The target is a YabP/YqfC family sporulation protein from Bacillota, with this sequence: MAFSKELEEKLGQVVGEVTCRIEWLPNLGVIVEGGKGLYYYSPECVKVRAKGGMVVVEGEGLYVYETRTDEVVLRGRAASVRWE

The starting design is a helical minibinder of 93 residues: SKLVEELIEESLPIQREAVRLIRLLRDPGKAKELDLALQEFVNALGAFEDTVAEQGGNDGAEASRKARAIALEKKAEVERLIKIYAKVVAAQN

A model of the two together, with the target as the first chain:
Amino acid sequence: MAFSKELEEKLGQVVGEVTCRIEWLPNLGVIVEGGKGLYYYSPECVKVRAKGGMVVVEGEGLYVYETRTDEVVLRGRAASVRWE
Amino acid sequence: SKLVEELIEESLPIQREAVRLIRLLRDPGKAKELDLALQEFVNALGAFEDTVAEQGGNDGAEASRKARAIALEKKAEVERLIKIYAKVVAAQN
């Protein structure tokens, strides 16, 4: 993974700091890397703070499965994921 | 706003511990109770943040102080449940 790490560093130089990374695994959930806790939390909508904005996940049966220092793992049926 | 930033930072370990306990509690009624309390706290904190923004960043305005008081009440309830349910989780094994 040395190549991927080098690419991430070069992209940071071109576009400034990378704010977060979002992985949407349909039928399973959404992982937000770089998140800084919850802004809004309900089964239909979860909003996660990130540097420079907010990650908004809408769906059904959403719940927070795990949080870590810079990571929020959501489970449930996500219908949309957007940056606000 | 200094008060908003402080409460957000204070909330992070609370959110982390609540989520951890929600996953580990074997009684679904207890897990749901804690999950609902967490939802109320998170949403009250977001409302406080929104209110301060509406007041031009003035976290001392009457509306801001009222929204903060609500968020602090919800914080205390989550903290109370965390203390109770940490013991329940410890006893489950």
């Amino acid at each position: 993974m040395a190549f991927s790490k080098e690419l991430e560093e070069k992209l940071g130089q071109v576009v400034g700091e990378v704010t977060c990374r979002i992985e949407w695994l349909p039928n399973l959930g959404v992982i937000v890397e770089g998140g800084k806790g919850l802004y809004y939390y309900s089964p239909e909508c979860v909003k996660v703070r990130a540097k420079g904005g907010m990650v908004v996940v809408e769906g059904e049966g959403l719940y927070v499965y795990e949080t870590r220092t810079d990571e929020v793992v959501l489970r449930g049926r996500a219908a949309s994921v957007r940056w606000e | 706003s200094k008060l908003v930033e402080e409460l957000i930072e204070e909330s992070l370990p609370i959110q982390r511990e609540a989520v951890r306990l929600i996953r580990l509690l074997r009684d679904p009624g207890k897990a749901k109770e804690l999950d609902l309390a967490l939802q109320e706290f998170v949403n009250a904190l977001g409302a406080f943040e929104d209110t301060v923004a509406e007041q031009g960043g003035n976290d001392g305005a009457e509306a801001s102080r009222k929204a903060r008081a609500i968020a602090l009440e919800k914080k205390a309830e989550v903290e109370r449940l965390i203390k109770i349910y940490a013991k329940v989780v410890a006893a489950q094994n």

All structures here, and all verdicts on whether a mutation helps, harms or preserves binding, are computed rather than measured.

The binder lays helices 1 and 2 across strands and loops of the target. On helix 1, I8 rests against target R49, while E9 forms a salt bridge with target K36 and L12 leans on the same lysine. Binder Q15 hydrogen-bonds to the backbone of target L38, and V19 sits against target V64 and E66. Binder R23 contacts target Y65 and pairs with the charge of E66.

On helix 2, binder D35, L38, Q39, V42 and N43 gather around target Y41, with D35 hydrogen-bonding to that tyrosine and N43 to its backbone. Farther along, binder E49 and D50 meet target Y39, and E49 forms a salt bridge with target R49. All mutations below are in the binder.

Problem: What does I8K, on helix 1, do to the starting design?

Solution: Predicted binding is improved, and this variant becomes the running best. Like the isoleucine, the lysine lies against target R49, although it brings a like charge close. Binder R23 gains a hydrogen bond to the backbone of target Y65, while E9 and L12 lose their contacts with target K36. Neighboring positive charges normally repel, so the local contacts do not explain the gain.

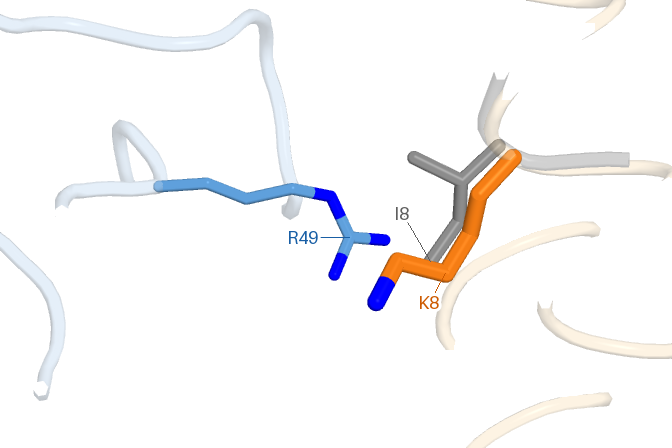
I8K is shown beside target R49, with the old side chain in gray, the new one in orange and the target in blue. Only one of the repeated predictions is pictured each time, with dashes for its possible hydrogen bonds; the description keeps to bonds found in a majority of the models.

Problem: How does V19F, farther along helix 1, compare with the running best?

Solution: It is predicted to bind more weakly and is dropped. Valine contacts target V64 and E66, whereas phenylalanine keeps V64 and reaches target L38, Y41 and T67. Binder Q15 meanwhile stops resting against target L38. The ring may crowd this spot and disturb its neighbors, so touching more of the target need not mean fitting it better.

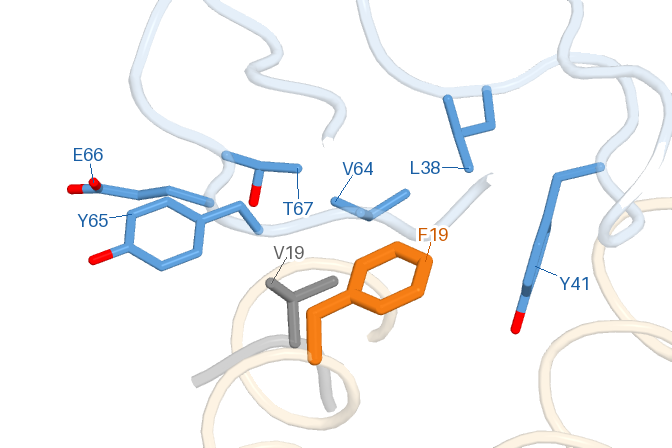
V19F is shown among target L38, Y41, V64, Y65, E66 and T67.

Problem: What follows from V42A, on helix 2?

Solution: Predicted binding is essentially unchanged, and valine stays. Valine nestles against target L38, Y39, Y40 and Y41, while alanine only grazes L38, Y39 and Y41. The contacts do not explain why giving up this central packing costs so little.

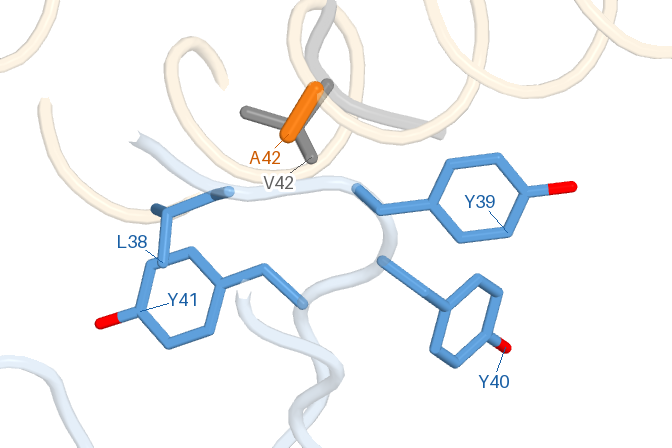
V42A is shown with target L38, Y39, Y40 and Y41.

Problem: How does the design respond to L72M, on helix 3?

Solution: The mutation is computed to be about neutral and is not kept. Neither side chain makes lasting contact with the target, and an exchange of similar hydrophobic residues presumably leaves the binding face as it is.

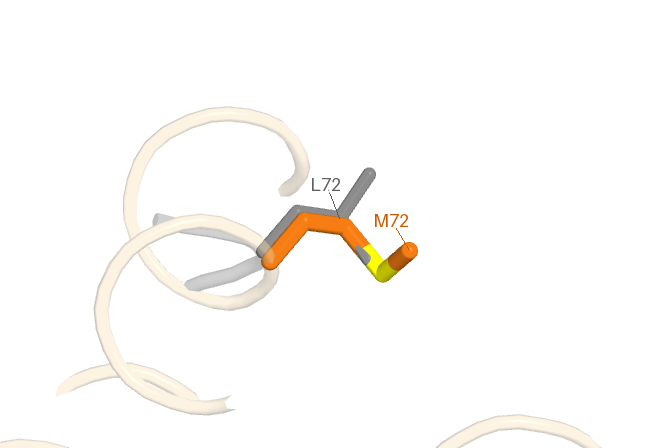
L72M is shown with no target residue near enough to draw.

Problem: What is the effect of Q39Y, on helix 2?

Solution: It is predicted to destabilize the complex, so glutamine stays. The new tyrosine keeps glutamine's contact with target Y41 and adds a backbone hydrogen bond to it. Backbone hydrogen bonds also appear from binder R16 to target T67 and from binder D35 to target Y41. However, D35 loses its packing against that tyrosine, N43 loses its bond to the Y41 backbone, and binder V42 parts from target Y40. A bulky ring here seems to unsettle the surrounding fit.

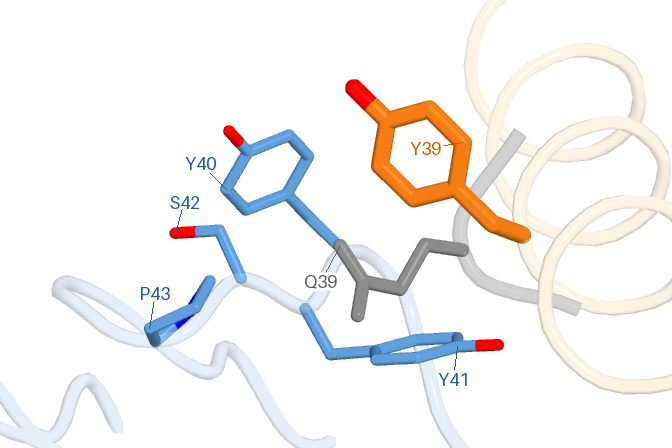
Q39Y is shown with target Y40, Y41, S42 and P43.

Problem: What happens when E49Q removes a charge from helix 2?

Solution: Predicted binding holds about level, and the running best keeps glutamate. Both side chains lie against target Y39, and the salt bridge to target R49 becomes a hydrogen bond. A neutral polar partner appears to serve that arginine about as well as a charged one.

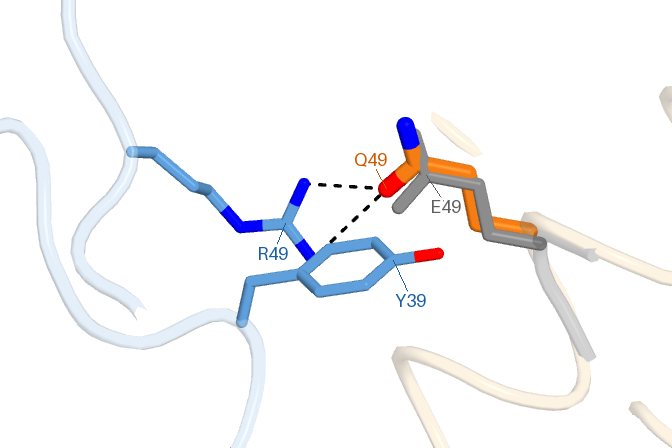
E49Q is shown with target Y39 and R49.

Problem: How does V19A, on helix 1, fare?

Solution: This variant is predicted to bind more tightly, and the running best now carries I8K+V19A. Alanine retains the contact with target V64 and gives up the one with E66, while binder R16 gains a backbone hydrogen bond to target T67. Taken with V19F, this suggests that a small side chain lets helix 1 settle more comfortably against the target strand.

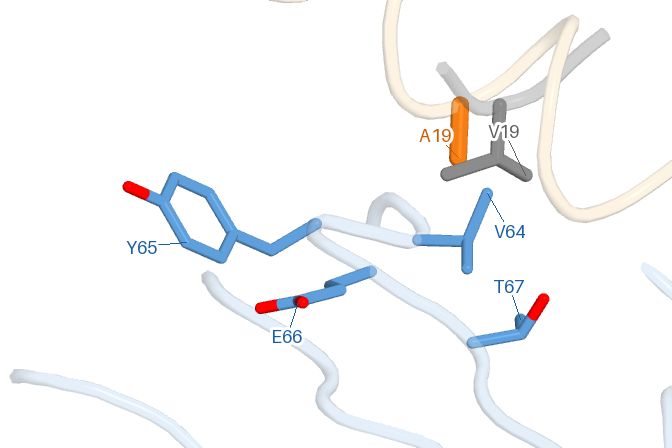
V19A is shown with target V64, Y65, E66 and T67.

Problem: What comes of R16K+N43D+D50Y, spread over helices 1 and 2?

Solution: Predicted binding is greatly reduced, and the set is discarded. The variant cannot be placed reliably on the target, so only the old contacts offer clues. In the running best, R16 bonds to target T67, N43 to the backbone of target Y41, and D50 to target Y39. Aspartate lacks asparagine's hydrogen-bond donor, and tyrosine is much larger than aspartate. Either could matter, but no mutation is isolated as the cause.

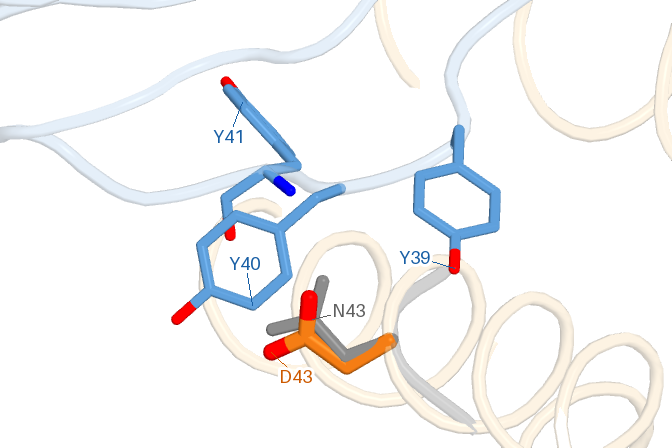
N43D is shown near target Y39, Y40 and Y41, with the variant laid onto the earlier design's pose.

Problem: What does G46S, on helix 2, do?

Solution: It leaves predicted binding much the same and is not carried forward. Glycine only brushes target Y39, whereas serine sits against it and hydrogen-bonds to its backbone. Binder E49 loses its own contact with that tyrosine, so gain and loss may cancel.

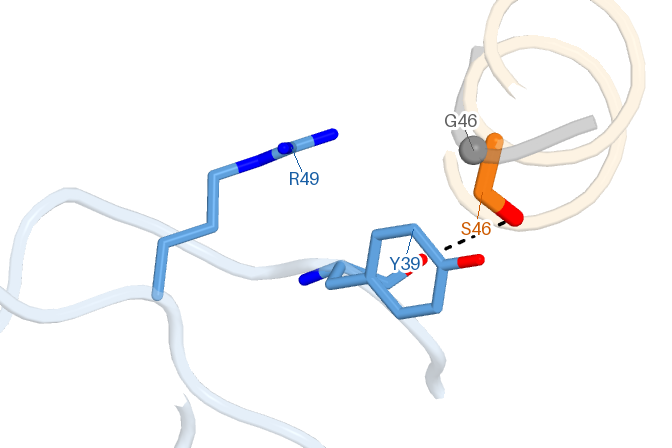
G46S is shown with target Y39 and R49.

Problem: How does K8Y+Q39M+N43L, on helices 1 and 2, compare?

Solution: The combination is computed to be strongly unfavorable and is set aside. Binder Y8 still meets target R49, adds contact with target L38, and hydrogen-bonds to the backbone of target K36, G37 and L38. Binder M39 extends beyond target Y41 to S42 and P43. Binder L43 stays against target Y40, but its side chain cannot bond to the Y41 backbone, and binder E49 loses contact with target Y39. The missing N43 bond, also lost with Q39Y, is a plausible contributor, though the mutations cannot be judged separately.

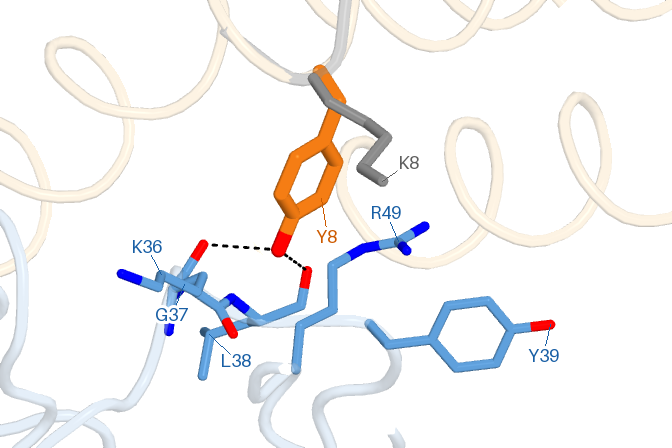
K8Y is shown with target K36, G37, L38, Y39 and R49.

Problem: What is the result of R16I+D35P+E49I, on the same helices?

Solution: Predicted binding falls sharply, and the running best stands. Binder I16 touches target T67 and R68 but lacks the earlier hydrogen bond to T67. Binder P35 hardly reaches target Y41, to which aspartate bonds, and I49 keeps target Y39 without the salt bridge to R49. Binder A19 also leaves target V64, and binder L38 and V42 leave target Y41. Lost polar contacts and a proline that may distort helix 2 could both loosen the interface.

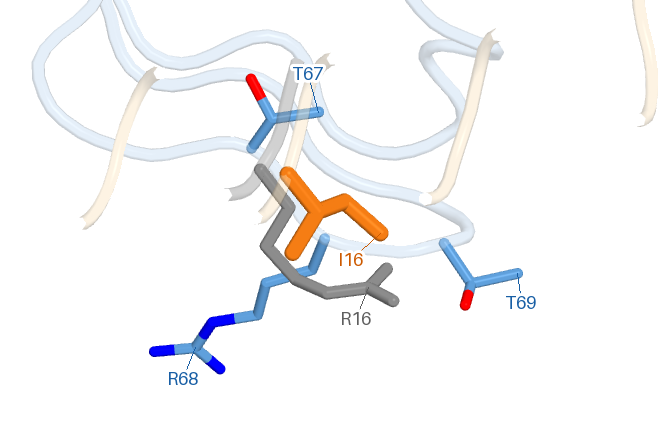
R16I is shown with target T67, R68 and T69.

Problem: How does the design respond to A19V+D35F+L45Y?

Solution: It is predicted to bind far more weakly, and none of these mutations is kept. No dependable bound arrangement emerges. On helix 1, A19V undoes the earlier favorable change beside target V64. On helix 2, phenylalanine cannot reproduce the side-chain bonding of D35 to target Y41, and tyrosine enlarges a residue that only skims target R49. Crowding is a reasonable guess, but its source is unresolved.

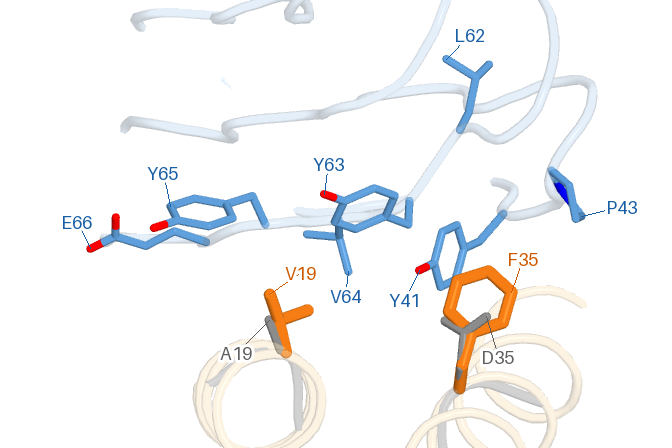
A19V+D35F is shown near target Y41, P43, L62, Y63, V64, Y65 and E66, with the variant laid onto the earlier design's pose.

Problem: What is the effect of A86G, on helix 3?

Solution: Predicted binding is about unchanged, and alanine stays. Neither residue steadily engages the target. Glycine tends to weaken helices, but no such cost is evident here.

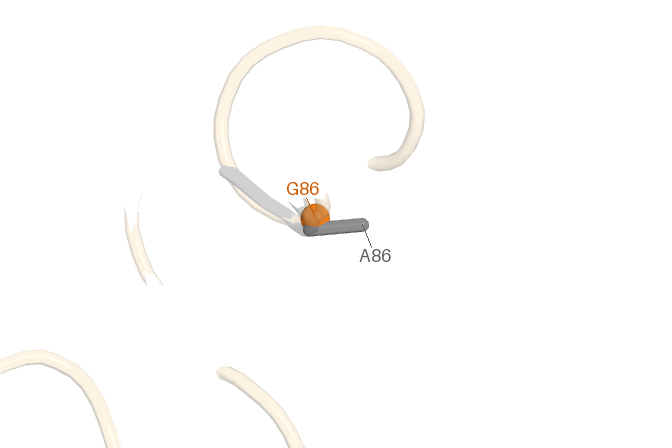
A86G is shown with no target residue near enough to draw.

Problem: What comes of R16H+I22V+E73A, on helices 1 and 3?

Solution: The set is predicted to stabilize the complex and joins I8K+V19A in the running best. Binder R16 lies against target T67 and makes a backbone hydrogen bond to it. Histidine keeps that bond and adds one to the T67 backbone. Binder positions 22 and 73 have no persistent target contact before or after. Histidine is therefore the likeliest contributor, but no variant tests it alone.

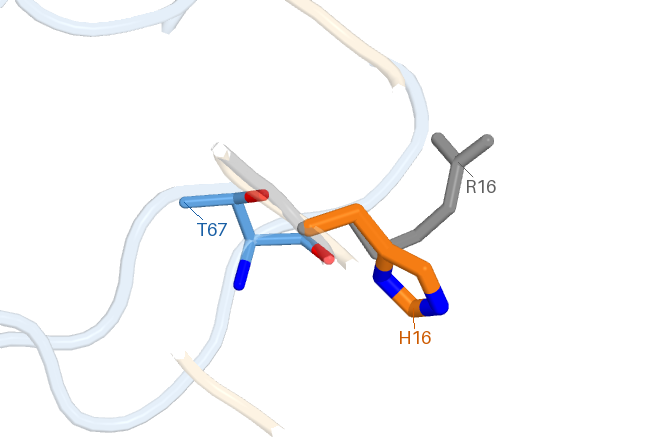
R16H is shown with target T67.

Problem: How does Q39F, on helix 2, fare against the running best?

Solution: Predicted binding is severely reduced, so glutamine remains. Binder Q39 rests against target Y41, but the variant has no reliable placement from which to read new contacts. Since tyrosine is also computed to be unfavorable here, this position seems poorly suited to an aromatic ring.

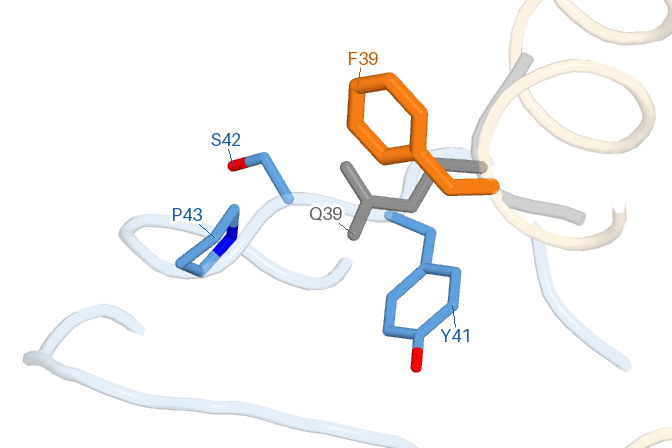
Q39F is shown with target Y41, S42 and P43.

Problem: What does Q15L+L38E+L45V, on helices 1 and 2, do?

Solution: It is computed to be highly unfavorable and is dropped. How this variant would sit is uncertain. Leucine cannot make the side-chain hydrogen bond from binder Q15 to the backbone of target L38. Glutamate puts a charge where binder L38 meets the ring of target Y41, and L45V shortens a residue in faint contact with target R49. The first two changes look more disruptive, though their effects are not separated.

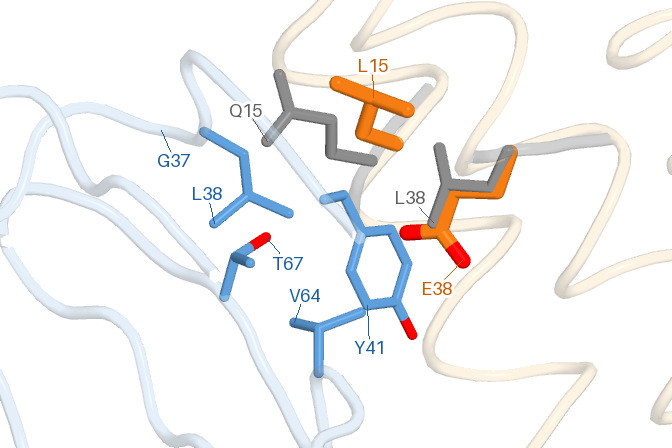
Q15L+L38E is shown near target G37, L38, Y41, V64 and T67, with the variant laid onto the earlier design's pose.

The overall best design is I8K+R16H+V19A+I22V+E73A, with a confidently modelled interface and predicted binding far better than at the start: SKLVEELKEESLPIQHEAARLVRLLRDPGKAKELDLALQEFVNALGAFEDTVAEQGGNDGAEASRKARAIALAKKAEVERLIKIYAKVVAAQN

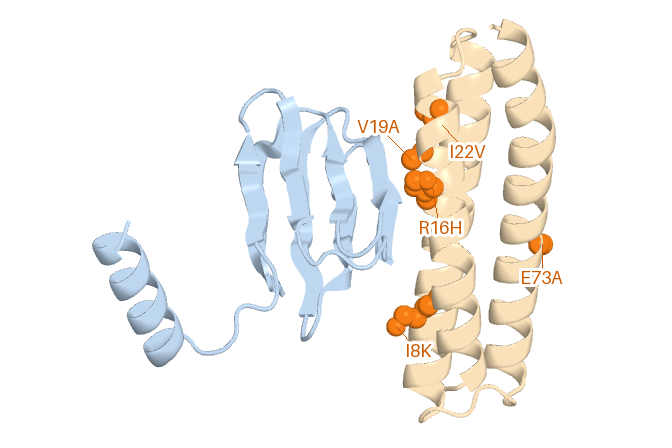
The final complex is shown with the target in pale blue, the binder in pale orange and the side chains that differ from the start as orange spheres.

The predictions favor a binder that covers the target's tyrosine strand, Y39 to Y41, with helix 2 and meets target V64 to T67 with helix 1. On helix 1, they prefer a small alanine at 19 against target V64 and, for unclear reasons, lysine over isoleucine at 8. Polar side chains reach the target backbone: binder Q15 at target L38, H16 at target T67 and R23 at target Y65. Histidine has support only as part of a combination.

On helix 2, the favored design surrounds target Y41 with polar D35, Q39 and N43 and hydrophobic L38 and V42, while binder E49 and D50 engage target Y39. Alanine at 42, serine at 46 and glutamine at 49 are each tolerated, as are the single mutations tried on helix 3. The predictions argue against aromatic rings at binder positions 19 and 39, and against combinations that replace the hydrogen-bonding side chains at 15, 35 or 43, even when new contacts appear elsewhere.